The target is an Imm10 family immunity protein from Enterobacterales, or possibly one domain of it. The site lay mostly on its strands and loops, where aromatic and aliphatic side chains sat among many acidic ones.

Target sequence: MSDMESVVRFSANFINCYTEDDVPVIGIGDDPNEPEHYIIISQFIDIDESIDESIGFQGHFFDAEVSNAISKLELNKNQLLINIKSDKMEKIKAHKIHIKIDVSKEKFQLLIEYIQNIFSQSTVVIEITNT

The starting binder was an antibody Fv: VH: QVQLVESGGGVVQPGRSLRLSCAASGFYFQIYNMHWVRQTPDRGLEWVAIIRFEENEQFYADSVKGRFTISRDNYKNTLYLQMNSLRAEDTAVYFCARSIPQRKYRILIKYWGQGTLVTVSS VL: DIQMTQSPSTLSASVGDRVTITCRASQSISNYLAWYQQKPGKAPKLLIYKASTLQTGVPSRFSGSGSGTEFTLTISGLQPDDFVTYYCLQYNSPPTFGQGTKVEIK

This is the structural model for those sequences.
């Protein structure tokens, strides 16, 4: 029907942001252990990669991690909106991701810090409101 | 906390097949490279295979290439090792192992399961 | 493949001793060298990575040094639980392990 204009929508009540061995990770999903719906954003810095290529994206709706996938990220206390770069839409099987967020103020603030840390020198357009 | 639990070991005749499983919990399985490592008393530790989270790319030690297949199911948080055409020298304790979060070929193994014994004989 | 030569194969020592275990790589691995401890019947446990970086939760009596082709693990003030086997691992390429060093009580 609209295979070329697909939007992935889900609700998330779990946000986990952590750093292991200098790799920051954002996990957003509907269950802390076995999520059916989730995304993961990670930053894997390497000497030979640009900041944009260092940012990996995964979700429950596609098979493997895709780097340099995000063109825009909008965050407010109720939702996270992610736009996918046009050349990555076929691999990711989505044009946009719309996540309704229901988490504590502390988890929301931590998410803001991780988004700013991961994307700070990237070309990704970041819009954060109600902070 | 990170947990890796292997299963599927046992006694099998040469030339037969066996499939090992590793149930993972306590971390985001899909962003980690995963390994099989085996150990014998006389040869010590031997890396067997890796499956990378990037494109599910697989690499094998020469001793098992063409006979063993590593695979993963990110939905079930499970790592597999399909072992075909088993030989006596494949007798070992097989460990499931997790790398640090990394993309490149710097394959630091950080966490290990308890191991499962595979015996290939008679 | 990068071959790792670990020495000695067996080391006798007493509680409180300082011991040193060496790994030599067949070619340069920069600092991509890890050390593992393995107790009988258990899985290996990561002690040190990047040649000298202590893994979280590992006692400070363990230390590592070296780069290029020669690396050492030093245990200062051996404790009863340290009389076990130690392995090095290079991870600059597909990983290869040293043969192991068993630390035995004298």
């Amino acid at each position: 029907m609209s295979d070329m204009e697909s939007v992935v929508r889900f609700s998330a009540n779990f946000i986990n942001c952590y750093t292991e061995d200098d790799v920051p990770v954002i996990g957003i999903g509907d269950d802390p252990n076995e999520p059916e719906h989730y995304i993961i954003i990670s930053q894997f810095i390497d000497i030979d990669e640009s900041i944009d290529e260092s940012i990996g994206f995964q979700g429950h709706f596609f098979d493997a991690e895709v780097s340099n996938a995000i063109s825009k990220l909008e965050l407010n206390k109720n939702q996270l909106l992610i736009n996918i770069k046009s050349d990555k839409m076929e691999k990711i099987k989505a044009h946009k991701i719309h996540i309704k967020i229901d988490v504590s103020k502390e988890k929301f603030q931590l998410l803001i810090e991780y988004i700013q840390n991961i994307f700070s020198q990237s070309t990704v357009v970041i819009e954060i409101t109600n902070t | 906390q990170v947990q890796l639990v292997e299963s599927g070991g046992g006694v099998v005749q040469p030339g037969r097949s066996l499939r090992l499983s590793c149930a993972a919990s306590g971390f985001y399985f899909q962003i980690y490279n995963m390994h099989w490592v085996r150990q014998t008393p006389d040869r010590g530790l031997e890396w067997v295979a890796i499956i990378r989270f990037e494109e599910n790319e697989q690499f094998y030690a020469d001793s098992v290439k063409g006979r063993f297949t590593i695979s993963r199911d990110n939905y079930k948080n499970t790592l597999y090792l399909q072992m075909n055409s088993l030989r006596a020298e494949d007798t070992a304790v097989y460990f499931c192992a997790r790398s640090i979060p990394q993309r490149k070929y710097r394959i630091l193994i950080k966490y290990w399961g308890q191991g499962t014994l595979v015996t290939v004989s008679s | 493949d990068i071959q790792m030569t670990q020495s000695p194969s067996t080391l006798s020592a007493s509680v409180g001793d300082r011991v040193t275990i060496t790994c030599r790589a067949s070619q340069s691995i920069s600092n991509y060298l890890a050390w593992y401890q393995q107790k009988p019947g258990k899985a290996p446990k990561l002690l040190i990575y990047k040649a000298s970086t202590l893994q979280t939760g590992v006692p400070s009596r363990f230390s590592g040094s070296g780069s290029g082709t020669e690396f050492t693990l030093t245990i200062s003030g051996l404790q009863p639980d340290d009389f076990v086997t130690y392995y090095c691992l290079q991870y600059n390429s597909p990983p290869t392990f040293g043969q192991g060093t068993k630390v035995e009580i004298k």

All structures and binding changes here were computed, and none was measured. Numbering is sequential along each chain, not by an antibody scheme. Binder residues carry VH or VL, and unprefixed residues belong to the target.

At the start, VH made the contacts. Its CDR-H1 lay against the strand residues Y18, V25, Y38 and I40, while CDR-H2 reached F44 and E65, and CDR-H3 met E20, D21, E49 and E65 with basic side chains. Each mutant was built on the best design so far, the incumbent, and compared with it.

VH Q102S shortened a CDR-H3 glutamine that only grazed F44. The mutant was predicted to bind far more weakly than the incumbent. No reliable pose emerged, and losing so marginal a contact did not explain the drop.

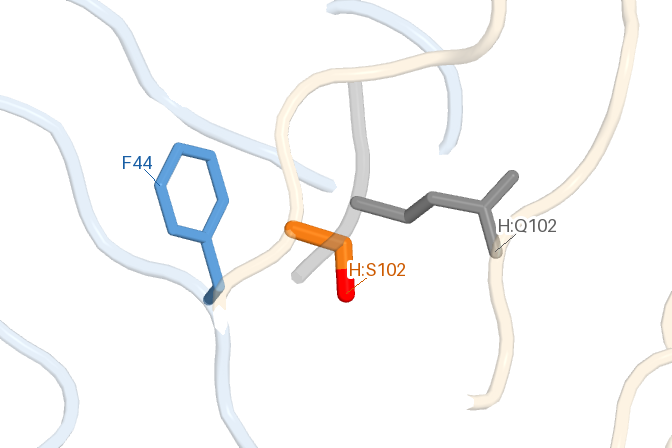
VH Q102S near F44, with the old side chain gray, the new one orange and target residues blue. These views use one predicted model apiece and draw its polar contacts as dashes; a bond that most other predictions lack is treated as absent in the text.

VL N92D put a negative charge on a CDR-L3 residue that had no consistent contact with the target. In silico, it looked like a downgrade. The complex could not be modelled with confidence. An extra acid may have been unwelcome against an acidic target, but no direct contact supported that idea.

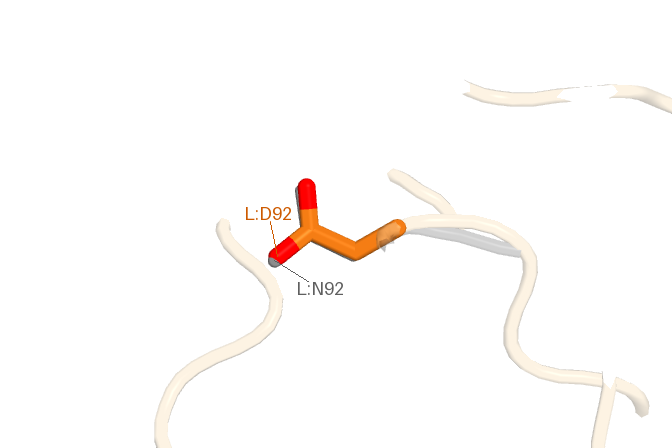
VL N92D overlaid on the earlier pose, with no target residue close enough to draw.

VH Y28D replaced a CDR-H1 tyrosine that rested on N16, Y18, V25, G27 and I40. The modelled interaction was severely undermined, with no dependable pose. A carboxylate is costly to strip of water, and probably suited this largely nonpolar patch poorly.

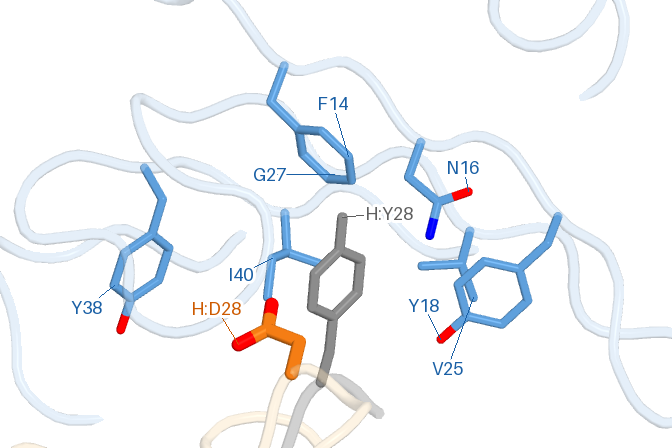
VH Y28D overlaid on the earlier pose, near N16, Y18, V25 and I40.

VH Y28P exchanged the same tyrosine, on the same patch, for proline. The prediction was a large impairment, again without a trustworthy pose. Proline is nonpolar, but it restricts the backbone and lacks an amide hydrogen, so it may have disturbed the way the loop met the strands.

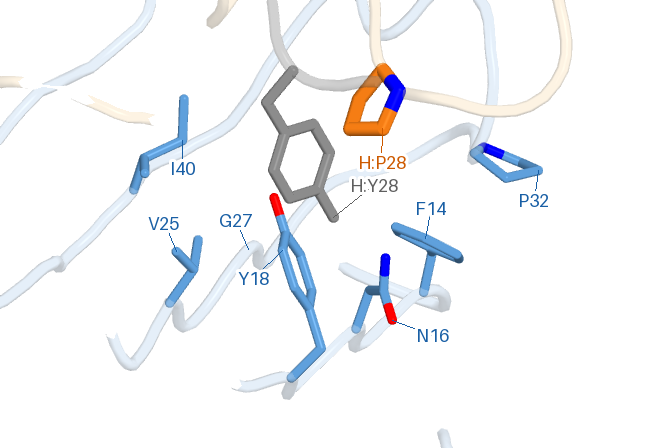
VH Y28P beside N16, Y18, V25 and I40.

VH K104S removed a CDR-H3 lysine that lay against D46 and E49 and formed a salt bridge with E49. Predicted binding improved, and this mutant became the incumbent. The serine made no persistent contact, so new contacts did not account for the gain. An exposed salt bridge can be worth little, and a smaller residue may have let the loop settle more easily.

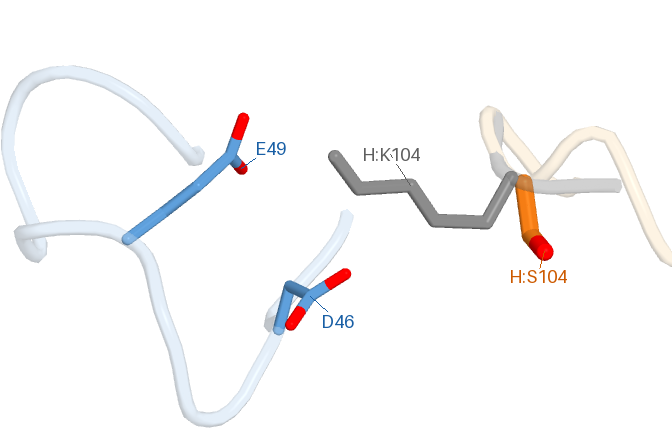
VH K104S beside D46 and E49.

VH P101L replaced a CDR-H3 proline that sat against E20 and V23. The computed interaction was much weaker than the incumbent's. The leucine touched V23 and F44 but not E20, and VH Y28 lost its contact with V25. The larger, more flexible residue may have shifted how this particular design was seated.

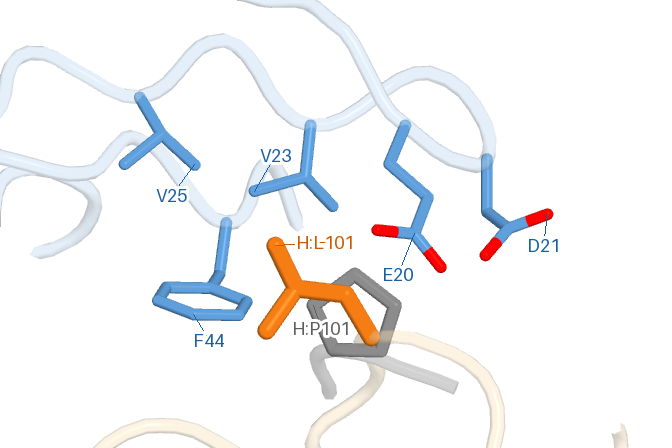
VH P101L among E20, D21, V23 and F44.

VH R103N removed a CDR-H3 arginine that leaned on F44, formed salt bridges with E49 and E65, and hydrogen-bonded to the backbone of E53. In the model, this was a steep downgrade, and no convincing pose remained. Asparagine presumably lacked both the reach and the charge to serve those partners.

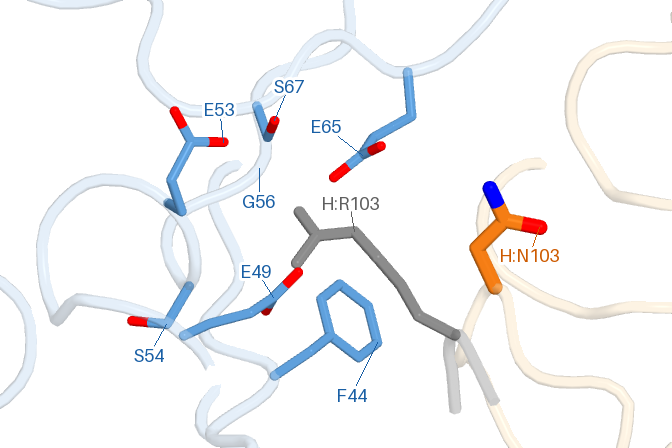
VH R103N overlaid on the earlier pose, near F44, E49, E53 and E65.

VH I31M changed a CDR-H1 isoleucine nestled against V25 and I40. The predicted interaction was badly undermined, and the binder could not be placed reliably. Both side chains are hydrophobic, so shape was the likelier cause: the long, flexible methionine may have fitted less well than the compact, branched isoleucine.

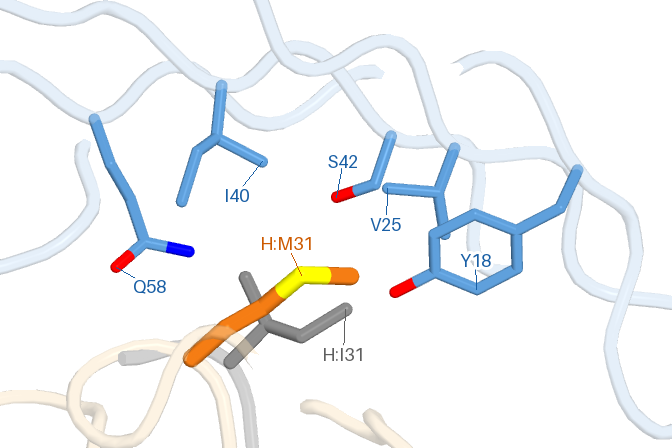
VH I31M near Y18, V25 and I40.

VH Q102S was then made on the incumbent carrying VH K104S, where the glutamine still only brushed F44. The model indicated an improvement, and the replacement was kept. The serine hydrogen-bonded to D46. This replacement had fared very poorly with lysine at VH 104, so its value depended on that neighbour. Perhaps removing the lysine, which had lain against D46, opened the way for the serine.

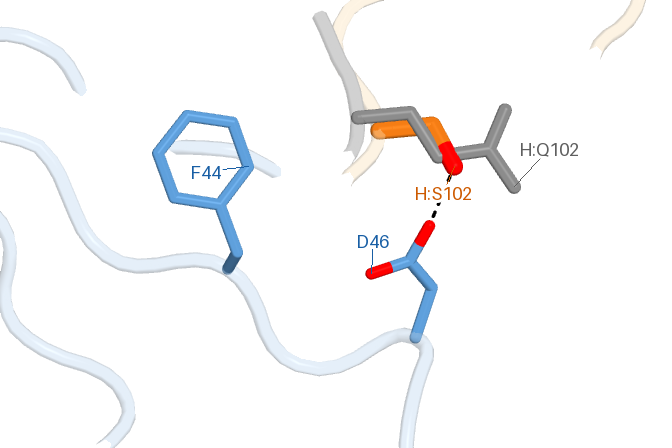
VH Q102S beside F44 and D46.

VH Q30K replaced a CDR-H1 glutamine that touched Y38 and I40, hydrogen-bonded to Y38, and made a backbone hydrogen bond with Q58. Predicted binding weakened sharply, leaving no credible pose. Although the target was acidic overall, these neighbours were neutral and probably offered the lysine's charge no compensation.

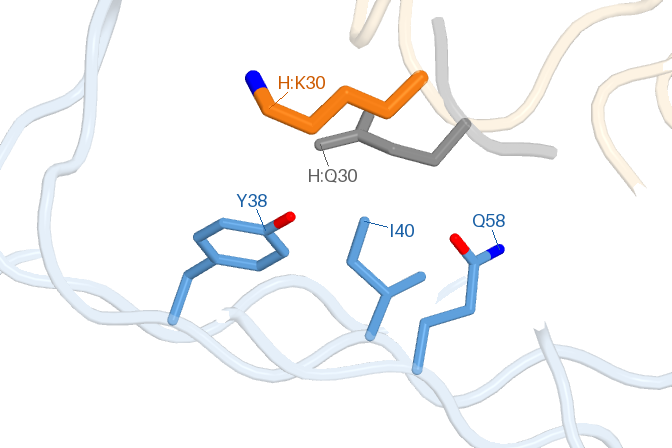
VH Q30K beside Y38, I40 and Q58.

VH Q30V substituted a small, branched side chain for that glutamine beside Y38, I40 and Q58. The modelled interaction roughly matched that of the incumbent, which stayed. Valine gave up Y38 and I40 but lay against Q58 and preserved the backbone hydrogen bond. In this background, the glutamine's amide seemed dispensable.

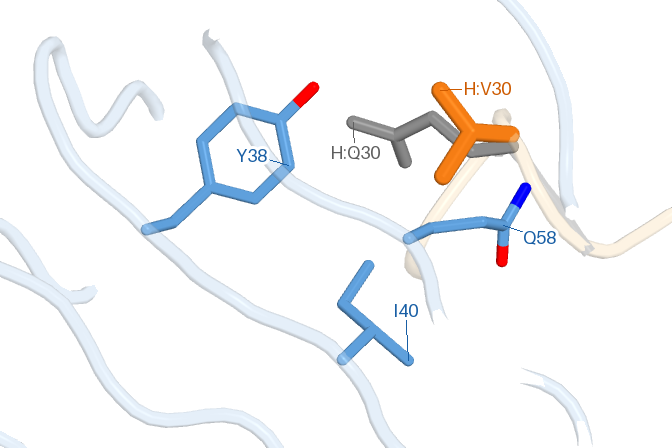
VH Q30V beside Y38, I40 and Q58.

VL P94L changed a CDR-L3 proline with no lasting target contact. In silico it looked like a wash, and it was not kept. The leucine made no steady contact either, which fitted a position outside the interface, although the backbone hydrogen bond between VH Q30 and Q58 disappeared.

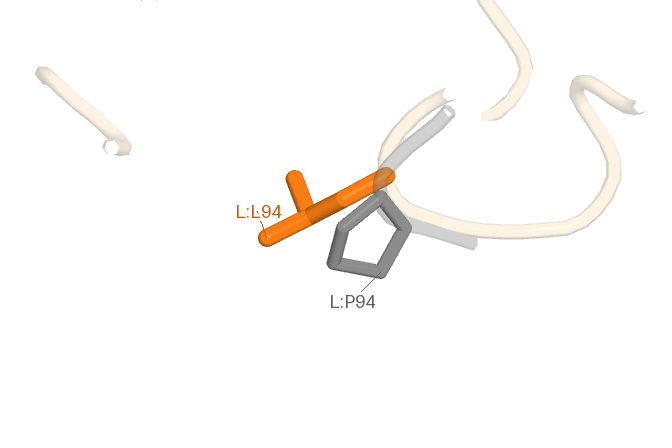
VL P94L, with no target residue close enough to draw.

VH R103Y replaced the arginine, which by now also touched I47 and made a backbone hydrogen bond with D46, besides engaging F44, E49, E53 and E65. The computed interaction was heavily undermined, with no reliable pose. Tyrosine offered bulk but, like asparagine, no positive charge, suggesting that this acidic cluster needed a long cationic side chain.

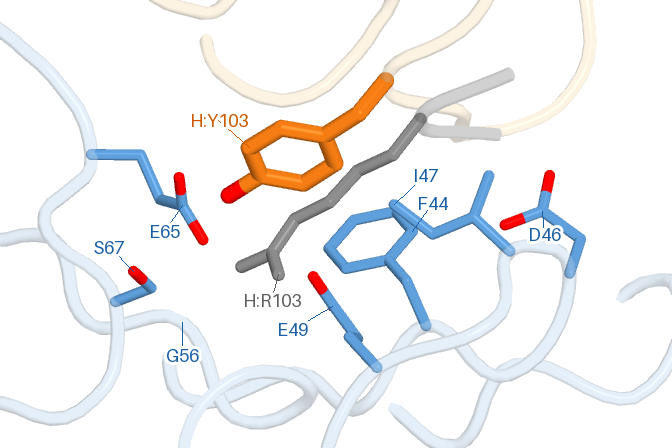
VH R103Y overlaid on the earlier pose, near F44, D46, E49 and E65.

VH Y28V shrank the tyrosine that covered Y18, V25, G27 and I40. The prediction was an improvement, and the mutant became the incumbent. Valine kept contact with Y18, V25 and I40 and added a backbone hydrogen bond with Y18. Elsewhere, the framework residue VH N77 gained a hydrogen bond to the backbone of N33, and VH S104 gained a backbone hydrogen bond with D46. Valine may have allowed a closer approach without aspartate's charge or proline's backbone restrictions, though those two had been tested in the starting design.

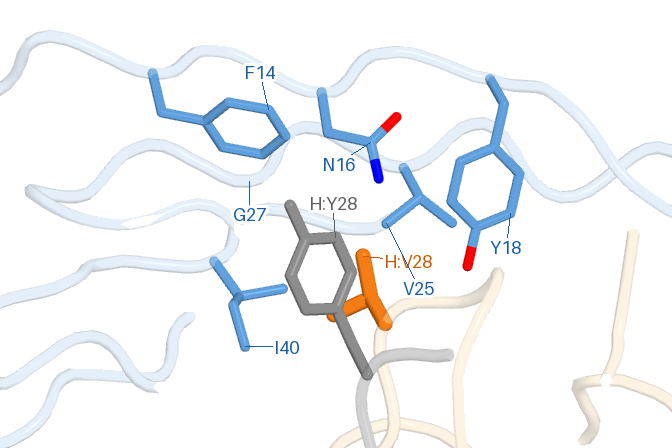
VH Y28V beside Y18, V25, G27 and I40.

VH Q30V was repeated in this new background, where the glutamine touched Y38 and I40 and held its backbone hydrogen bond with Q58. Predicted binding fell steeply. The valine touched I40 and Q58 and kept that bond, but Y38 contact was lost, as was the backbone hydrogen bond between VH S104 and D46. Losing Y38 had been tolerated earlier, so the fit established by VH V28 may have depended more on the glutamine.

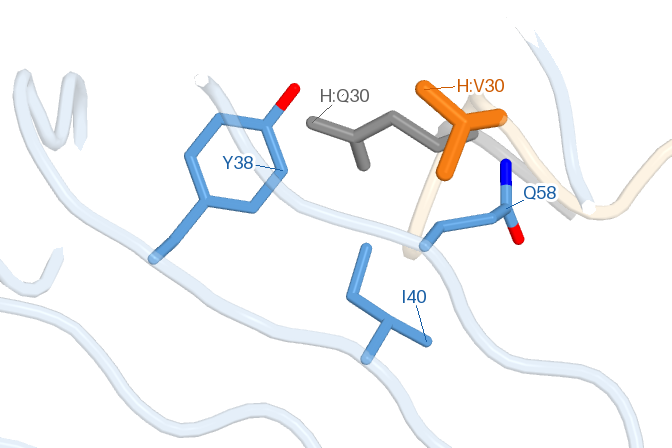
VH Q30V with Y38, I40 and Q58 nearby.

VH R98Y replaced an arginine at the base of CDR-H3 that formed a salt bridge with E20. The mutant was predicted to interact far more weakly than the incumbent, and its placement was uncertain. Tyrosine could not supply the charge pairing, and its ring may also have disturbed the base of the loop.

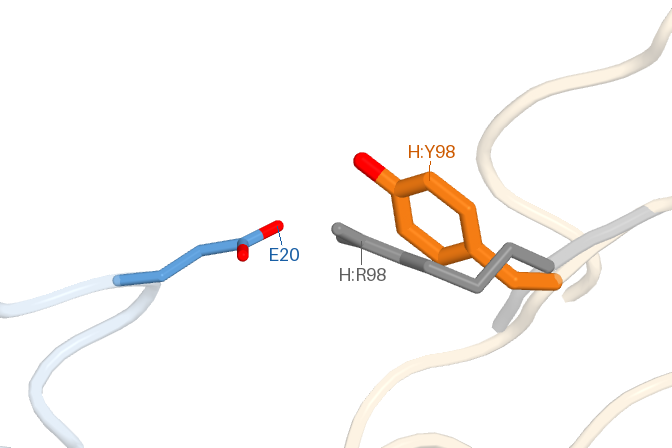
VH R98Y overlaid on the earlier pose, near E20.

VH P101L was revisited, with the proline still against E20 and V23. In the model it came out about even, and the incumbent stayed. The leucine touched V23 and F44 and made a backbone hydrogen bond with D21. VH V28 gained contact with N16, VH Y32 packed against Y18, and VH N77 hydrogen-bonded to the backbone of P32. However, VH R103 lost its salt bridge with E49, and both it and VH S104 lost their backbone hydrogen bonds with D46. Gains and losses apparently cancelled. VH Q102S and VH Y28V had both arrived since the earlier attempt, so neither alone could be credited with the new tolerance.

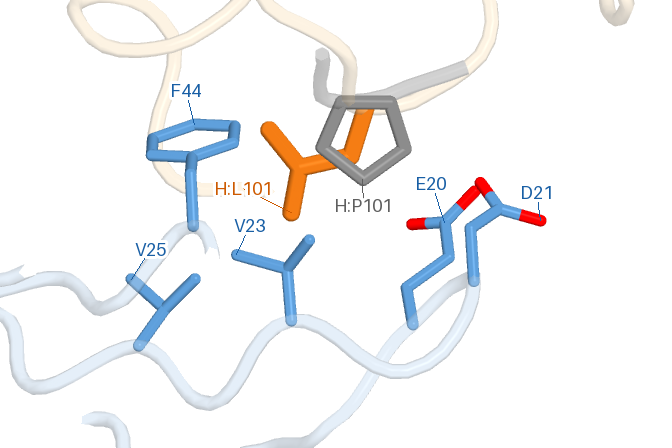
VH P101L near E20, D21, V23 and F44.

The best design overall carried VH Y28V/Q102S/K104S, with VL unchanged. It had a confidently modelled interface and was predicted to bind far better than the start.

Final sequence: VH: QVQLVESGGGVVQPGRSLRLSCAASGFVFQIYNMHWVRQTPDRGLEWVAIIRFEENEQFYADSVKGRFTISRDNYKNTLYLQMNSLRAEDTAVYFCARSIPSRSYRILIKYWGQGTLVTVSS VL: DIQMTQSPSTLSASVGDRVTITCRASQSISNYLAWYQQKPGKAPKLLIYKASTLQTGVPSRFSGSGSGTEFTLTISGLQPDDFVTYYCLQYNSPPTFGQGTKVEIK

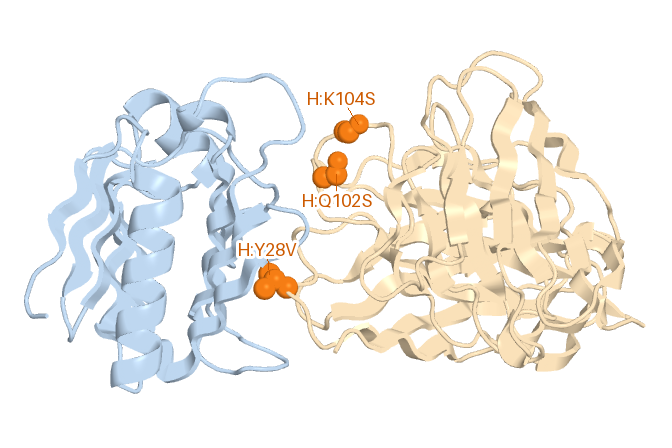
The whole final complex, with the target pale blue, the binder pale orange and the side chains that differ from the start as orange spheres.

The predictions favored a binder that matched each part of this site separately. On the strand patch around Y18, V25 and I40, they favored branched hydrophobic residues, valine at VH 28 and isoleucine at VH 31, with a neutral glutamine at VH 30 beside Y38 and Q58. Among the acids, they favored arginine at VH 98 for E20 and at VH 103 for E49 and E65, with small serines at VH 102 and VH 104 hydrogen-bonding to D46. Proline remained the safer choice at VH 101. VH Y32, VH F53 and VH K110 also contacted the target but were never varied.

The predictions argued against charge at VH 28 or VH 30, proline at VH 28, methionine at VH 31, aspartate at VL 92, and giving up either arginine. They did not reward every salt bridge, since the design did better without VH K104, and several replacements changed in value with their background, so each is best judged in the design that will carry it.